# Substitutions in a Helical Minibinder Against an Archaeal Cyclophilin-like Protein

The starting design is a 72-residue minibinder that lays two helices against an archaeal cyclophilin TM1367-like domain-containing protein. All structures and binding changes here are computed, not measured, and reflect a prediction model's assessment of each variant's interface.

Target sequence: MRALTSFSSIPIRFIVEGVGEAKGEFIRFLAPRTVNALVRILPFEGRAALLNGGVYFPVSINLGVEKAKRSVNSGLIAYWPMARSLCIFYKAAKTHTPVNPVGKVRDEDLNVFRQVKIGVKITVVKI

Starting binder sequence: DFEEEEKELERIFERLLEILEREYRRQKRRAGRRNKKAVERIEDIYWIRRRILFQIFLQAMDILEEEEEENQ

Co-folded model of the target and the binder:
């Protein structure tokens, strides 16, 4: 059974302090090593900082680039190696350094991230 | 060359992050897990330092991109 689910997504929930919740998924085939590392540390949390068209917060993994890109679309969850952070983009953007795509947030939940202020706690849990 | 300047800037900030991370780990070791007040302060200062570091990096990258556009 594990081999049959090796391409599966991992449903997750973001709990954004004082704002609400957002559903999404990690998607293993986007960046298998990075996604596996993120899944192993679930649940995790961090304080948000702002990007152009997104938010980011530190995570406790330290990995290099993996299938990385600089062009990102709205709804992308990505790991940012340089900042050792998880990013959520609610707007298309070009990043200053490459990011590893790791998943997606549901489109209807993206507005939660547009409301994030600097320092807000974001928690990621497996569903 | 713009690409070379960009890569040098990335290298400098990666080094600064390593220094910040080493200091953070050292402070946490010295404080010990039982001293919740000290740990909370260390976490707060770490988050502030980290945020400032990447705020400056992003601004520096914006400046480089503006210079490239003006030279075209």

The binder's first helix covers target Met82 with Glu10, Phe13 and Glu14, and meets target Arg84 with Leu17 and Glu18. The second helix spans a longer surface. At one end, its Trp47 and Arg51 lie against target Ile118, while Arg50 hydrogen bonds to the target backbone. Farther along, its Phe54, Phe57 and Leu58 cover a patch that includes target Trp80 and Met82, and its Met61, Asp62 and Glu65 gather around target His96.

Each mutant is made from the best design so far, called the parent, and compared with it. All substitutions are in the binder.

## 1. Arginine 50 to isoleucine

Changing arginine 50 to isoleucine is predicted to destabilize the complex greatly. In the parent, Arg50 rests against target Pro58 and hydrogen bonds to the backbone of target Ala83. Isoleucine is shorter and has no side-chain donor, so losing that bond is a plausible cause, although the model cannot place the mutant reliably.

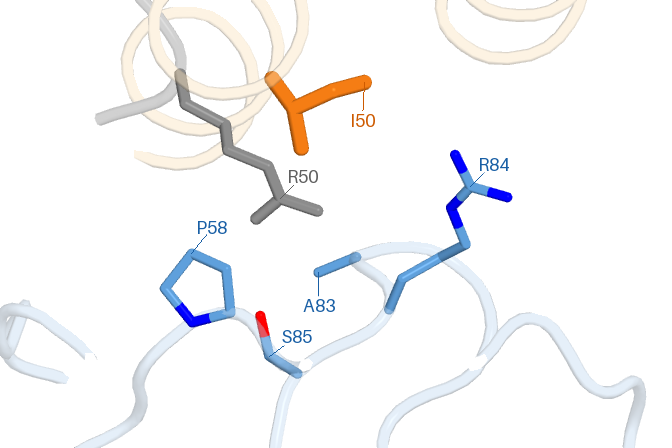
Arginine 50 to isoleucine, with the old side chain in gray, the new one in orange, and target Pro58, Ala83, Arg84 and Ser85 in blue. Here and below, any dashes link polar atoms that lie close in one sampled model; only those that persist from model to model count as bonds in the text.

## 2. Glutamate 10 to lysine and phenylalanine 54 to leucine

With glutamate 10 changed to lysine and phenylalanine 54 to leucine, predicted affinity is essentially unchanged. Lys10 touches target Met82 and Thr97 as glutamate does, suggesting that this contact depends little on charge. Leu54 keeps target Ala83 but trades target Trp80 and Met82 for Tyr56. An aromatic ring seems dispensable here, but neither substitution is retained.

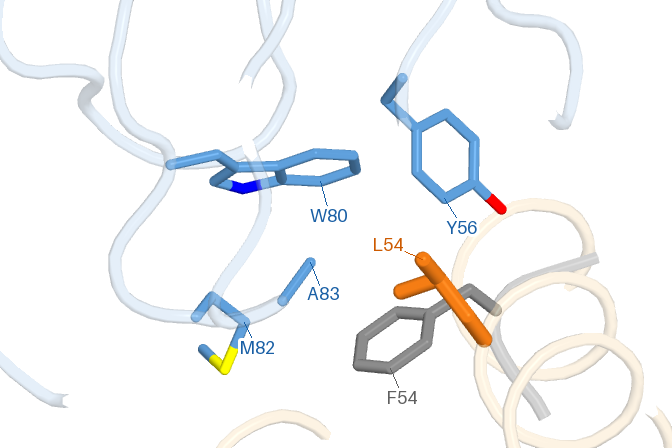
Phenylalanine 54 to leucine, beside target Tyr56, Trp80, Met82 and Ala83.

## 3. Leucine 58 to asparagine

Changing leucine 58 to asparagine makes the design less likely to bind, by the model. Leu58 sits among target Leu51, Trp80 and His96. The mutant's placement is uncertain, but an amide probably suits this largely nonpolar patch poorly, since burying polar atoms without partners is costly.

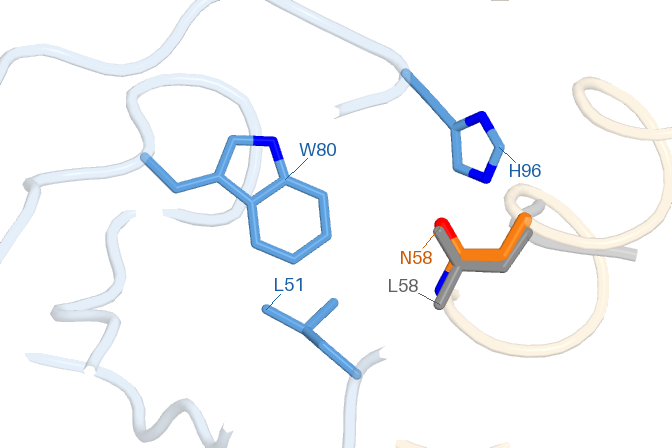
Leucine 58 to asparagine, with target Leu51, Trp80 and His96.

## 4. Glutamate 18 to serine and phenylalanine 57 to leucine

Predicted affinity decreases sharply on changing glutamate 18 to serine and phenylalanine 57 to leucine. In the parent, Glu18 forms a salt bridge with target Arg84, and Phe57 covers target Met82 and Thr97. Serine removes the charge and leucine offers less surface. Either loss could matter, and no dependable structure emerges to distinguish them.

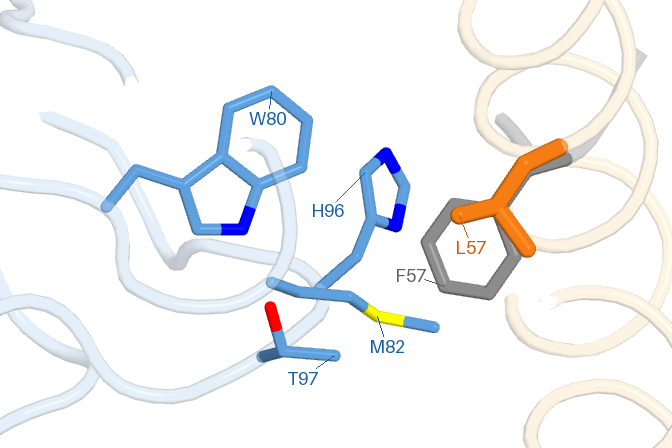
Phenylalanine 57 to leucine, near target Trp80, Met82, His96 and Thr97.

## 5. Glutamate 14 to aspartate and phenylalanine 57 to tryptophan

Together, glutamate 14 to aspartate and phenylalanine 57 to tryptophan are predicted to destabilize the complex severely. Both original residues touch target Met82, and the mutant's contacts cannot be assigned. Aspartate may be too short, or tryptophan too bulky. Substitutions that preserve chemical class still change shape.

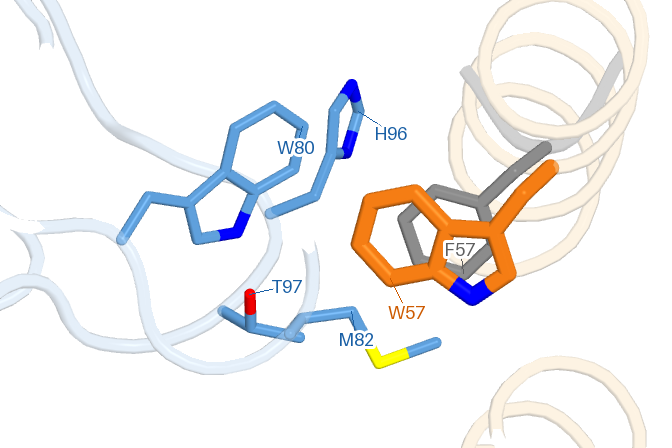
Phenylalanine 57 to tryptophan, near target Trp80, Met82, His96 and Thr97.

## 6. Phenylalanine 54 to tyrosine

The model finds binding far less likely after changing phenylalanine 54 to tyrosine. The parent's ring nestles against target Trp80, Met82 and Ala83. Tyrosine adds only a hydroxyl, yet the binder no longer docks convincingly. The site may lack room for that group, or a hydrogen-bonding partner for it.

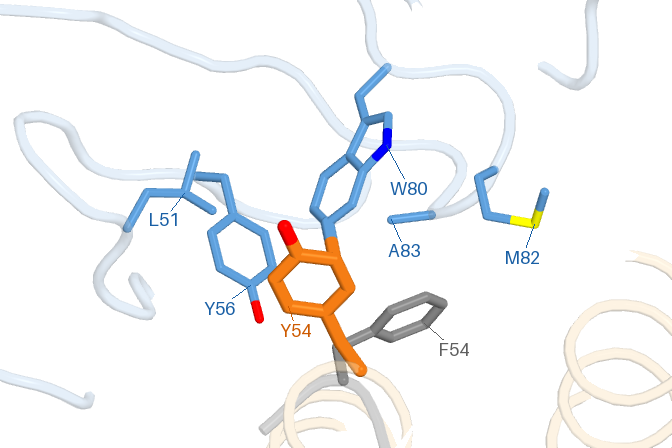
Phenylalanine 54 to tyrosine, among target Leu51, Tyr56, Trp80, Met82 and Ala83.

## 7. Arginine 50 to alanine and glutamate 65 to isoleucine

Changing arginine 50 to alanine and glutamate 65 to isoleucine greatly decreases predicted affinity. The original side chains hydrogen bond to the backbone of target Ala83 and to target His96, respectively. Neither replacement can do so, and the binding geometry becomes uncertain. Mutant 1 suggests that losing Arg50 could be enough, though position 65 may contribute.

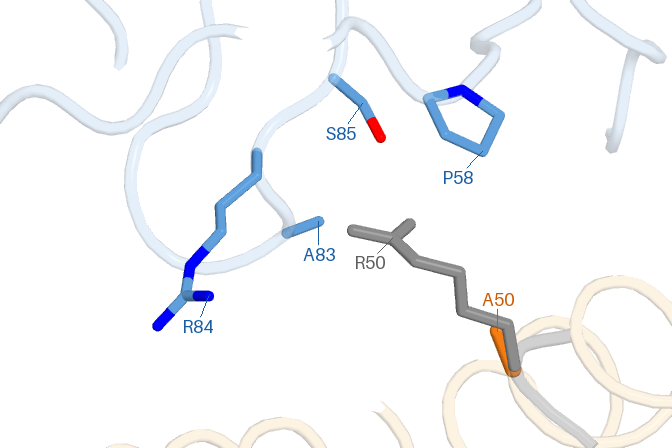
Arginine 50 to alanine, with the mutant superimposed on the parent's pose beside target Pro58, Ala83, Arg84 and Ser85.

## 8. Aspartate 62 to tyrosine

The substitution of aspartate 62 to tyrosine is predicted to destabilize the complex strongly. Asp62 hydrogen bonds to His96 in a target loop, and a large phenol probably cannot reproduce the geometry of that compact carboxylate. The model settles on no clear arrangement for the mutant, and the starting design remains the parent.

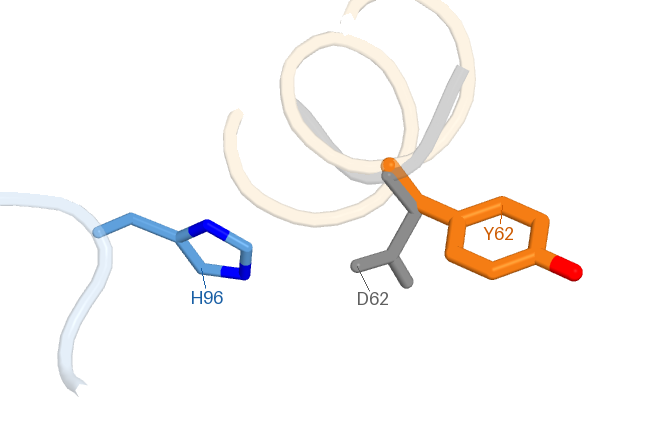
Aspartate 62 to tyrosine, with the mutant overlaid on the parent's pose next to target His96.

## 9. Isoleucine 52 to alanine and phenylalanine 54 to valine

On changing isoleucine 52 to alanine and phenylalanine 54 to valine, predicted affinity increases greatly. Position 52 has no persistent target contact before or after. Val54 keeps target Trp80, leaves target Met82 and Ala83, and gains target Tyr56. Elsewhere, binder Glu65 loses its hydrogen bond to target His96 and pairs with target Arg70.

A compact nonpolar residue at 54 may let the helix seat better. However, leucine also reaches target Tyr56 in mutant 2 without a gain, and alanine at 52 could help by favoring helix formation, so neither substitution can take sole credit. Both pass into the new parent.

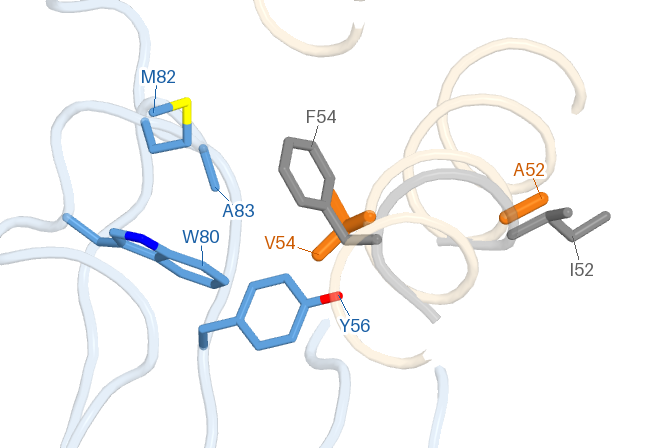
Phenylalanine 54 to valine and isoleucine 52 to alanine, with target Tyr56, Trp80, Met82 and Ala83.

## 10. Glutamate 18 to lysine and arginine 51 to methionine

Changing glutamate 18 to lysine and arginine 51 to methionine makes binding less likely, by the model. The salt bridge to target Arg84 disappears, as expected when an acid becomes a base. Met51 only grazes target Ala49, Tyr56 and Ile118, whereas Arg51 lies against target Ala49 and Ile118. Binder Leu17 also loses target Ala83. Either substitution may be responsible, and neither is kept.

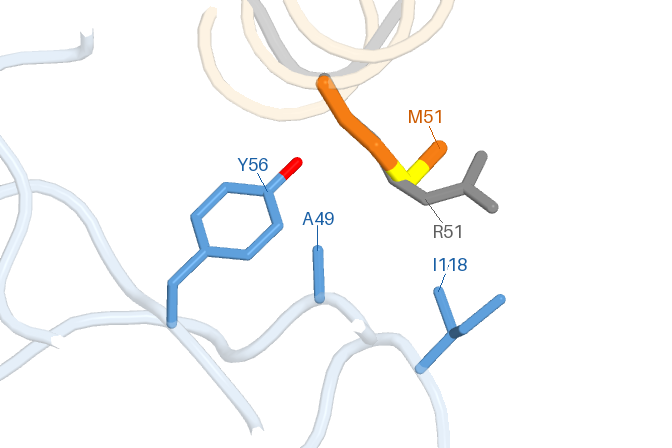
Arginine 51 to methionine, beside target Ala49, Tyr56 and Ile118.

## 11. Arginine 50 to isoleucine in the current parent

In this background, arginine 50 to isoleucine again causes a large decrease in predicted affinity. Arg50 now hydrogen bonds to target Ser85 and the backbones of target Ala83 and Arg84, while still touching target Pro58. The mutant has no trustworthy placement, consistent with the guanidinium group anchoring the helix in both parents.

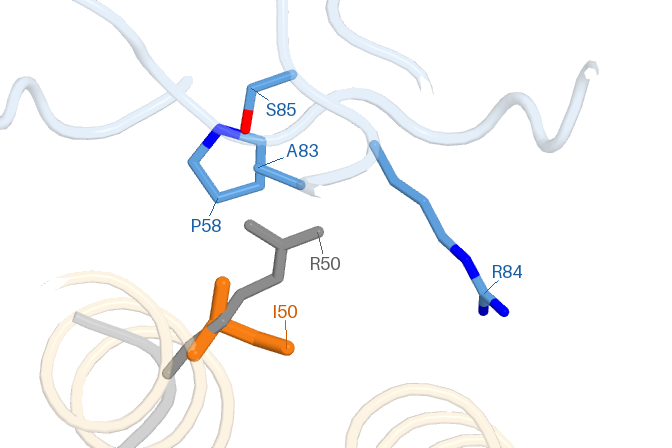
Arginine 50 to isoleucine, with target Pro58, Ala83, Arg84 and Ser85.

## 12. Tryptophan 47 to tyrosine and arginine 50 to leucine

Combining tryptophan 47 to tyrosine with arginine 50 to leucine is predicted to destabilize the complex greatly. Tyr47 stays against target Arg47 and Gly119 but exchanges target Ile118 for Ala48. Its backbone hydrogen bonding shifts from target Arg47 to Ala48 and Gly119. Leu50 still touches target Pro58, now joined by binder Tyr46, but makes none of arginine's hydrogen bonds. Given the other results at position 50, that loss is the likelier cause.

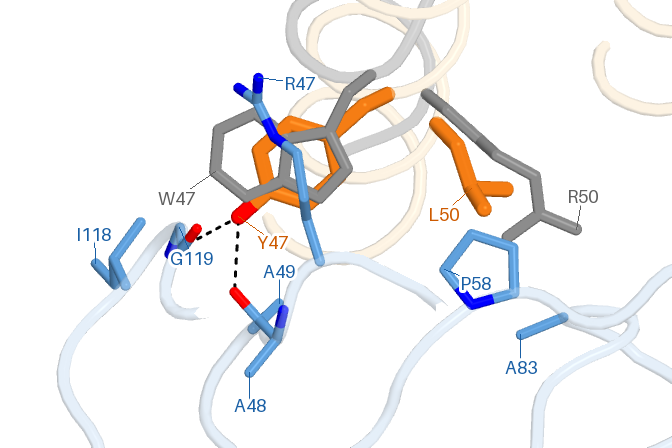
Tryptophan 47 to tyrosine and arginine 50 to leucine, with target Arg47, Ala48, Ala49, Pro58, Ala83, Ile118 and Gly119.

## 13. Leucine 17 to arginine and glutamate 65 to tyrosine

With leucine 17 changed to arginine and glutamate 65 to tyrosine, predicted affinity decreases. Leu17 rests on target Ala83 and Arg84. Arg17 gains a hydrogen bond to the backbone of target Met82, but brings positive charge close to target Arg84. Tyr65 replaces a salt bridge to target Arg70 with hydrogen bonds to that residue and the backbone of target His96.

Meanwhile, binder Glu14 loses target Met82, and binder Arg50 loses target Ser85. Repulsion and these indirect losses may outweigh the new bonds.

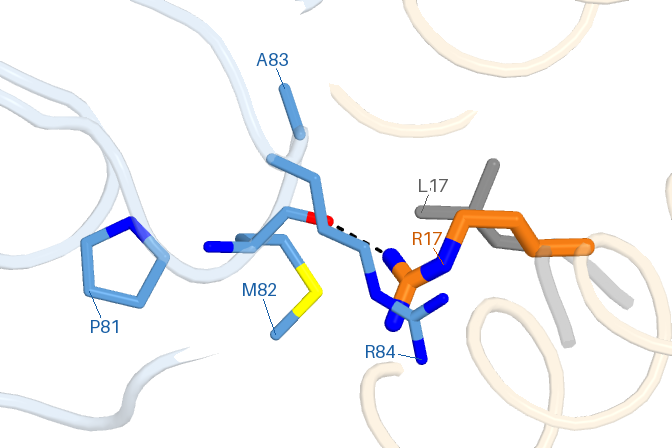
Leucine 17 to arginine, near target Pro81, Met82, Ala83 and Arg84.

## 14. Arginine 51 to glutamate and leucine 58 to valine

The mutant combining arginine 51 to glutamate and leucine 58 to valine is less likely to bind, by the model. Glu51 hydrogen bonds to target Tyr56 but gives up target Ala49 and Ile118. The shorter Val58 keeps target His96 but misses target Trp80, and binder Leu17 loses target Ala83. Reduced nonpolar packing at either site could explain the result. The parent is still mutant 9.

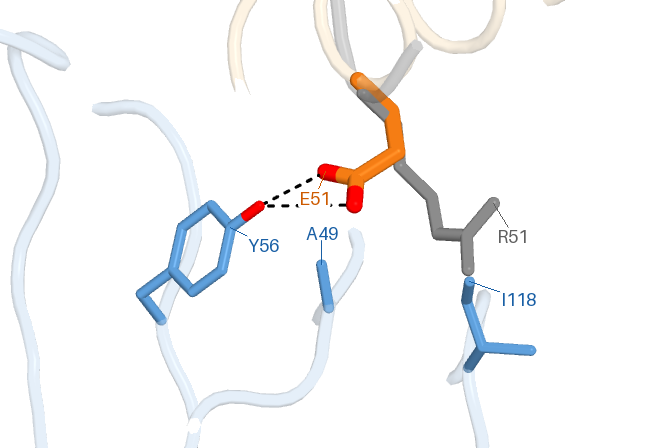
Arginine 51 to glutamate, beside target Ala49, Tyr56 and Ile118.

## 15. Lysine 28 to leucine and glutamate 65 to arginine

Changing lysine 28 to leucine and glutamate 65 to arginine is predicted to stabilize the complex. Neither residue at 28 makes a lasting target contact. Arg65 hydrogen bonds to the backbone of target His96, but replaces the salt bridge to target Arg70 with a close approach of like charges.

The contacts do not readily explain the gain, especially as Tyr65 reaches the same backbone in mutant 13. Leu28 might act through the binder's own fold. Both substitutions are carried forward.

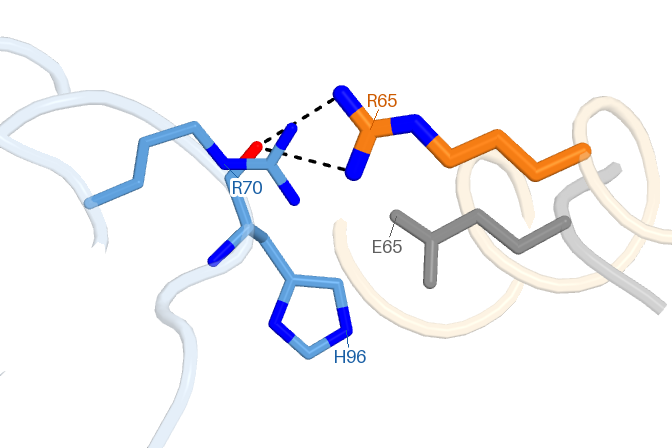
Glutamate 65 to arginine, with target Arg70 and His96.

## 16. Tryptophan 47 to phenylalanine

Changing tryptophan 47 to phenylalanine increases predicted affinity. Phe47 gives up the hydrogen bond to the backbone of target Arg47, keeps the packing against target Arg47, Ile118 and Gly119, and adds target Ala48. This single substitution accounts for the gain, perhaps because the smaller ring fits more closely against the target's strand. The mutant becomes the parent.

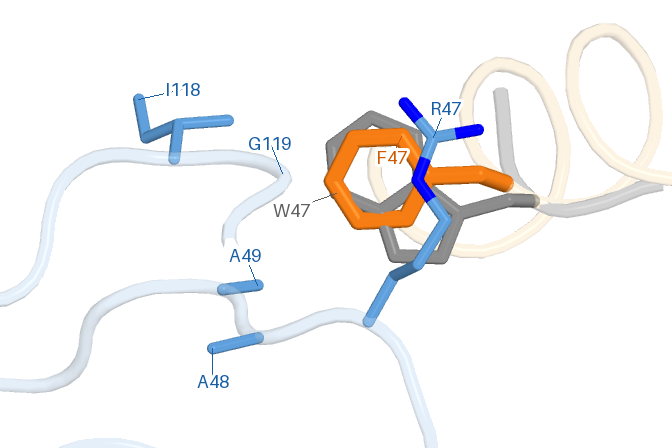
Tryptophan 47 to phenylalanine, among target Arg47, Ala48, Ala49, Ile118 and Gly119.

## 17. Glutamate 18 to aspartate and glutamate 43 to aspartate

Shortening glutamate 18 to aspartate and glutamate 43 to aspartate leaves predicted affinity about the same. Asp18 preserves the salt bridge to target Arg84, suggesting that charge matters more than length here. Either acid at position 43 only brushes target Arg47. The parent is retained.

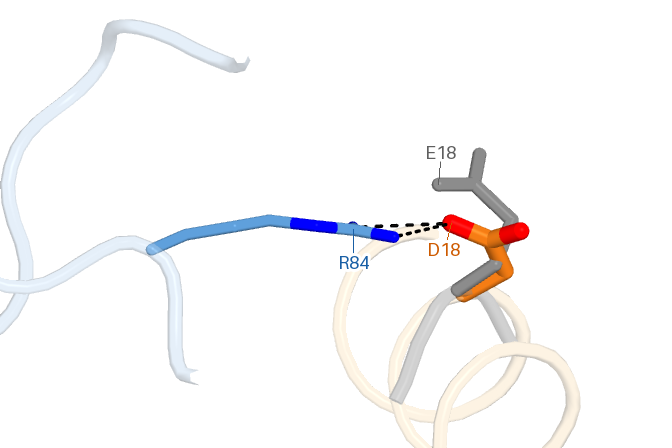
Glutamate 18 to aspartate, next to target Arg84.

## The resulting design

Mutant 16 is the best overall and, by the model, is far more likely to bind than the starting design. It carries lysine 28 to leucine, tryptophan 47 to phenylalanine, isoleucine 52 to alanine, phenylalanine 54 to valine and glutamate 65 to arginine. Its interface is predicted with confidence and includes a salt bridge from binder Asp44 to target Arg47.

Final binder sequence: DFEEEEKELERIFERLLEILEREYRRQLRRAGRRNKKAVERIEDIYFIRRRALVQIFLQAMDILREEEEENQ

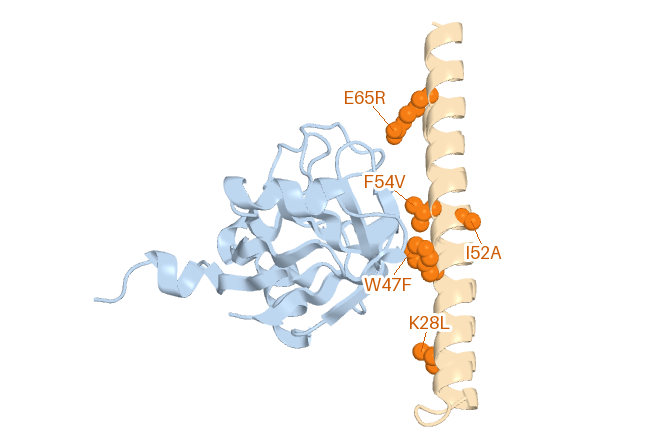
The whole final complex, with the target in pale blue, the binder in pale orange, and side chains that differ from the start as orange spheres.

## What this target wants from a binder

The predictions most consistently favor arginine at binder position 50, where it reaches target Ser85 and the backbone of target Ala83. Around it, they favor nonpolar side chains of the right size: phenylalanine at 47 against target Ala48 and Ile118, leucine at 58 against target Trp80 and His96, and probably valine at 54 against target Tyr56 and Trp80. Aspartate at 62 provides a compact partner for target His96.

Paired substitutions give more tentative support to binder Phe57 over target Met82, binder Arg51 along target Ala49 and Ile118, and binder Leu17 with an acid at 18 beside target Arg84. Binder Arg65, Leu28 and Ala52 accompany predicted gains, but their separate effects are unknown.

The predictions disfavor aliphatic replacements at 50, tyrosine at 54 or 62, asparagine at 58, and probably positive charge near target Arg84. They also caution against accepting a new hydrogen bond at the expense of established packing.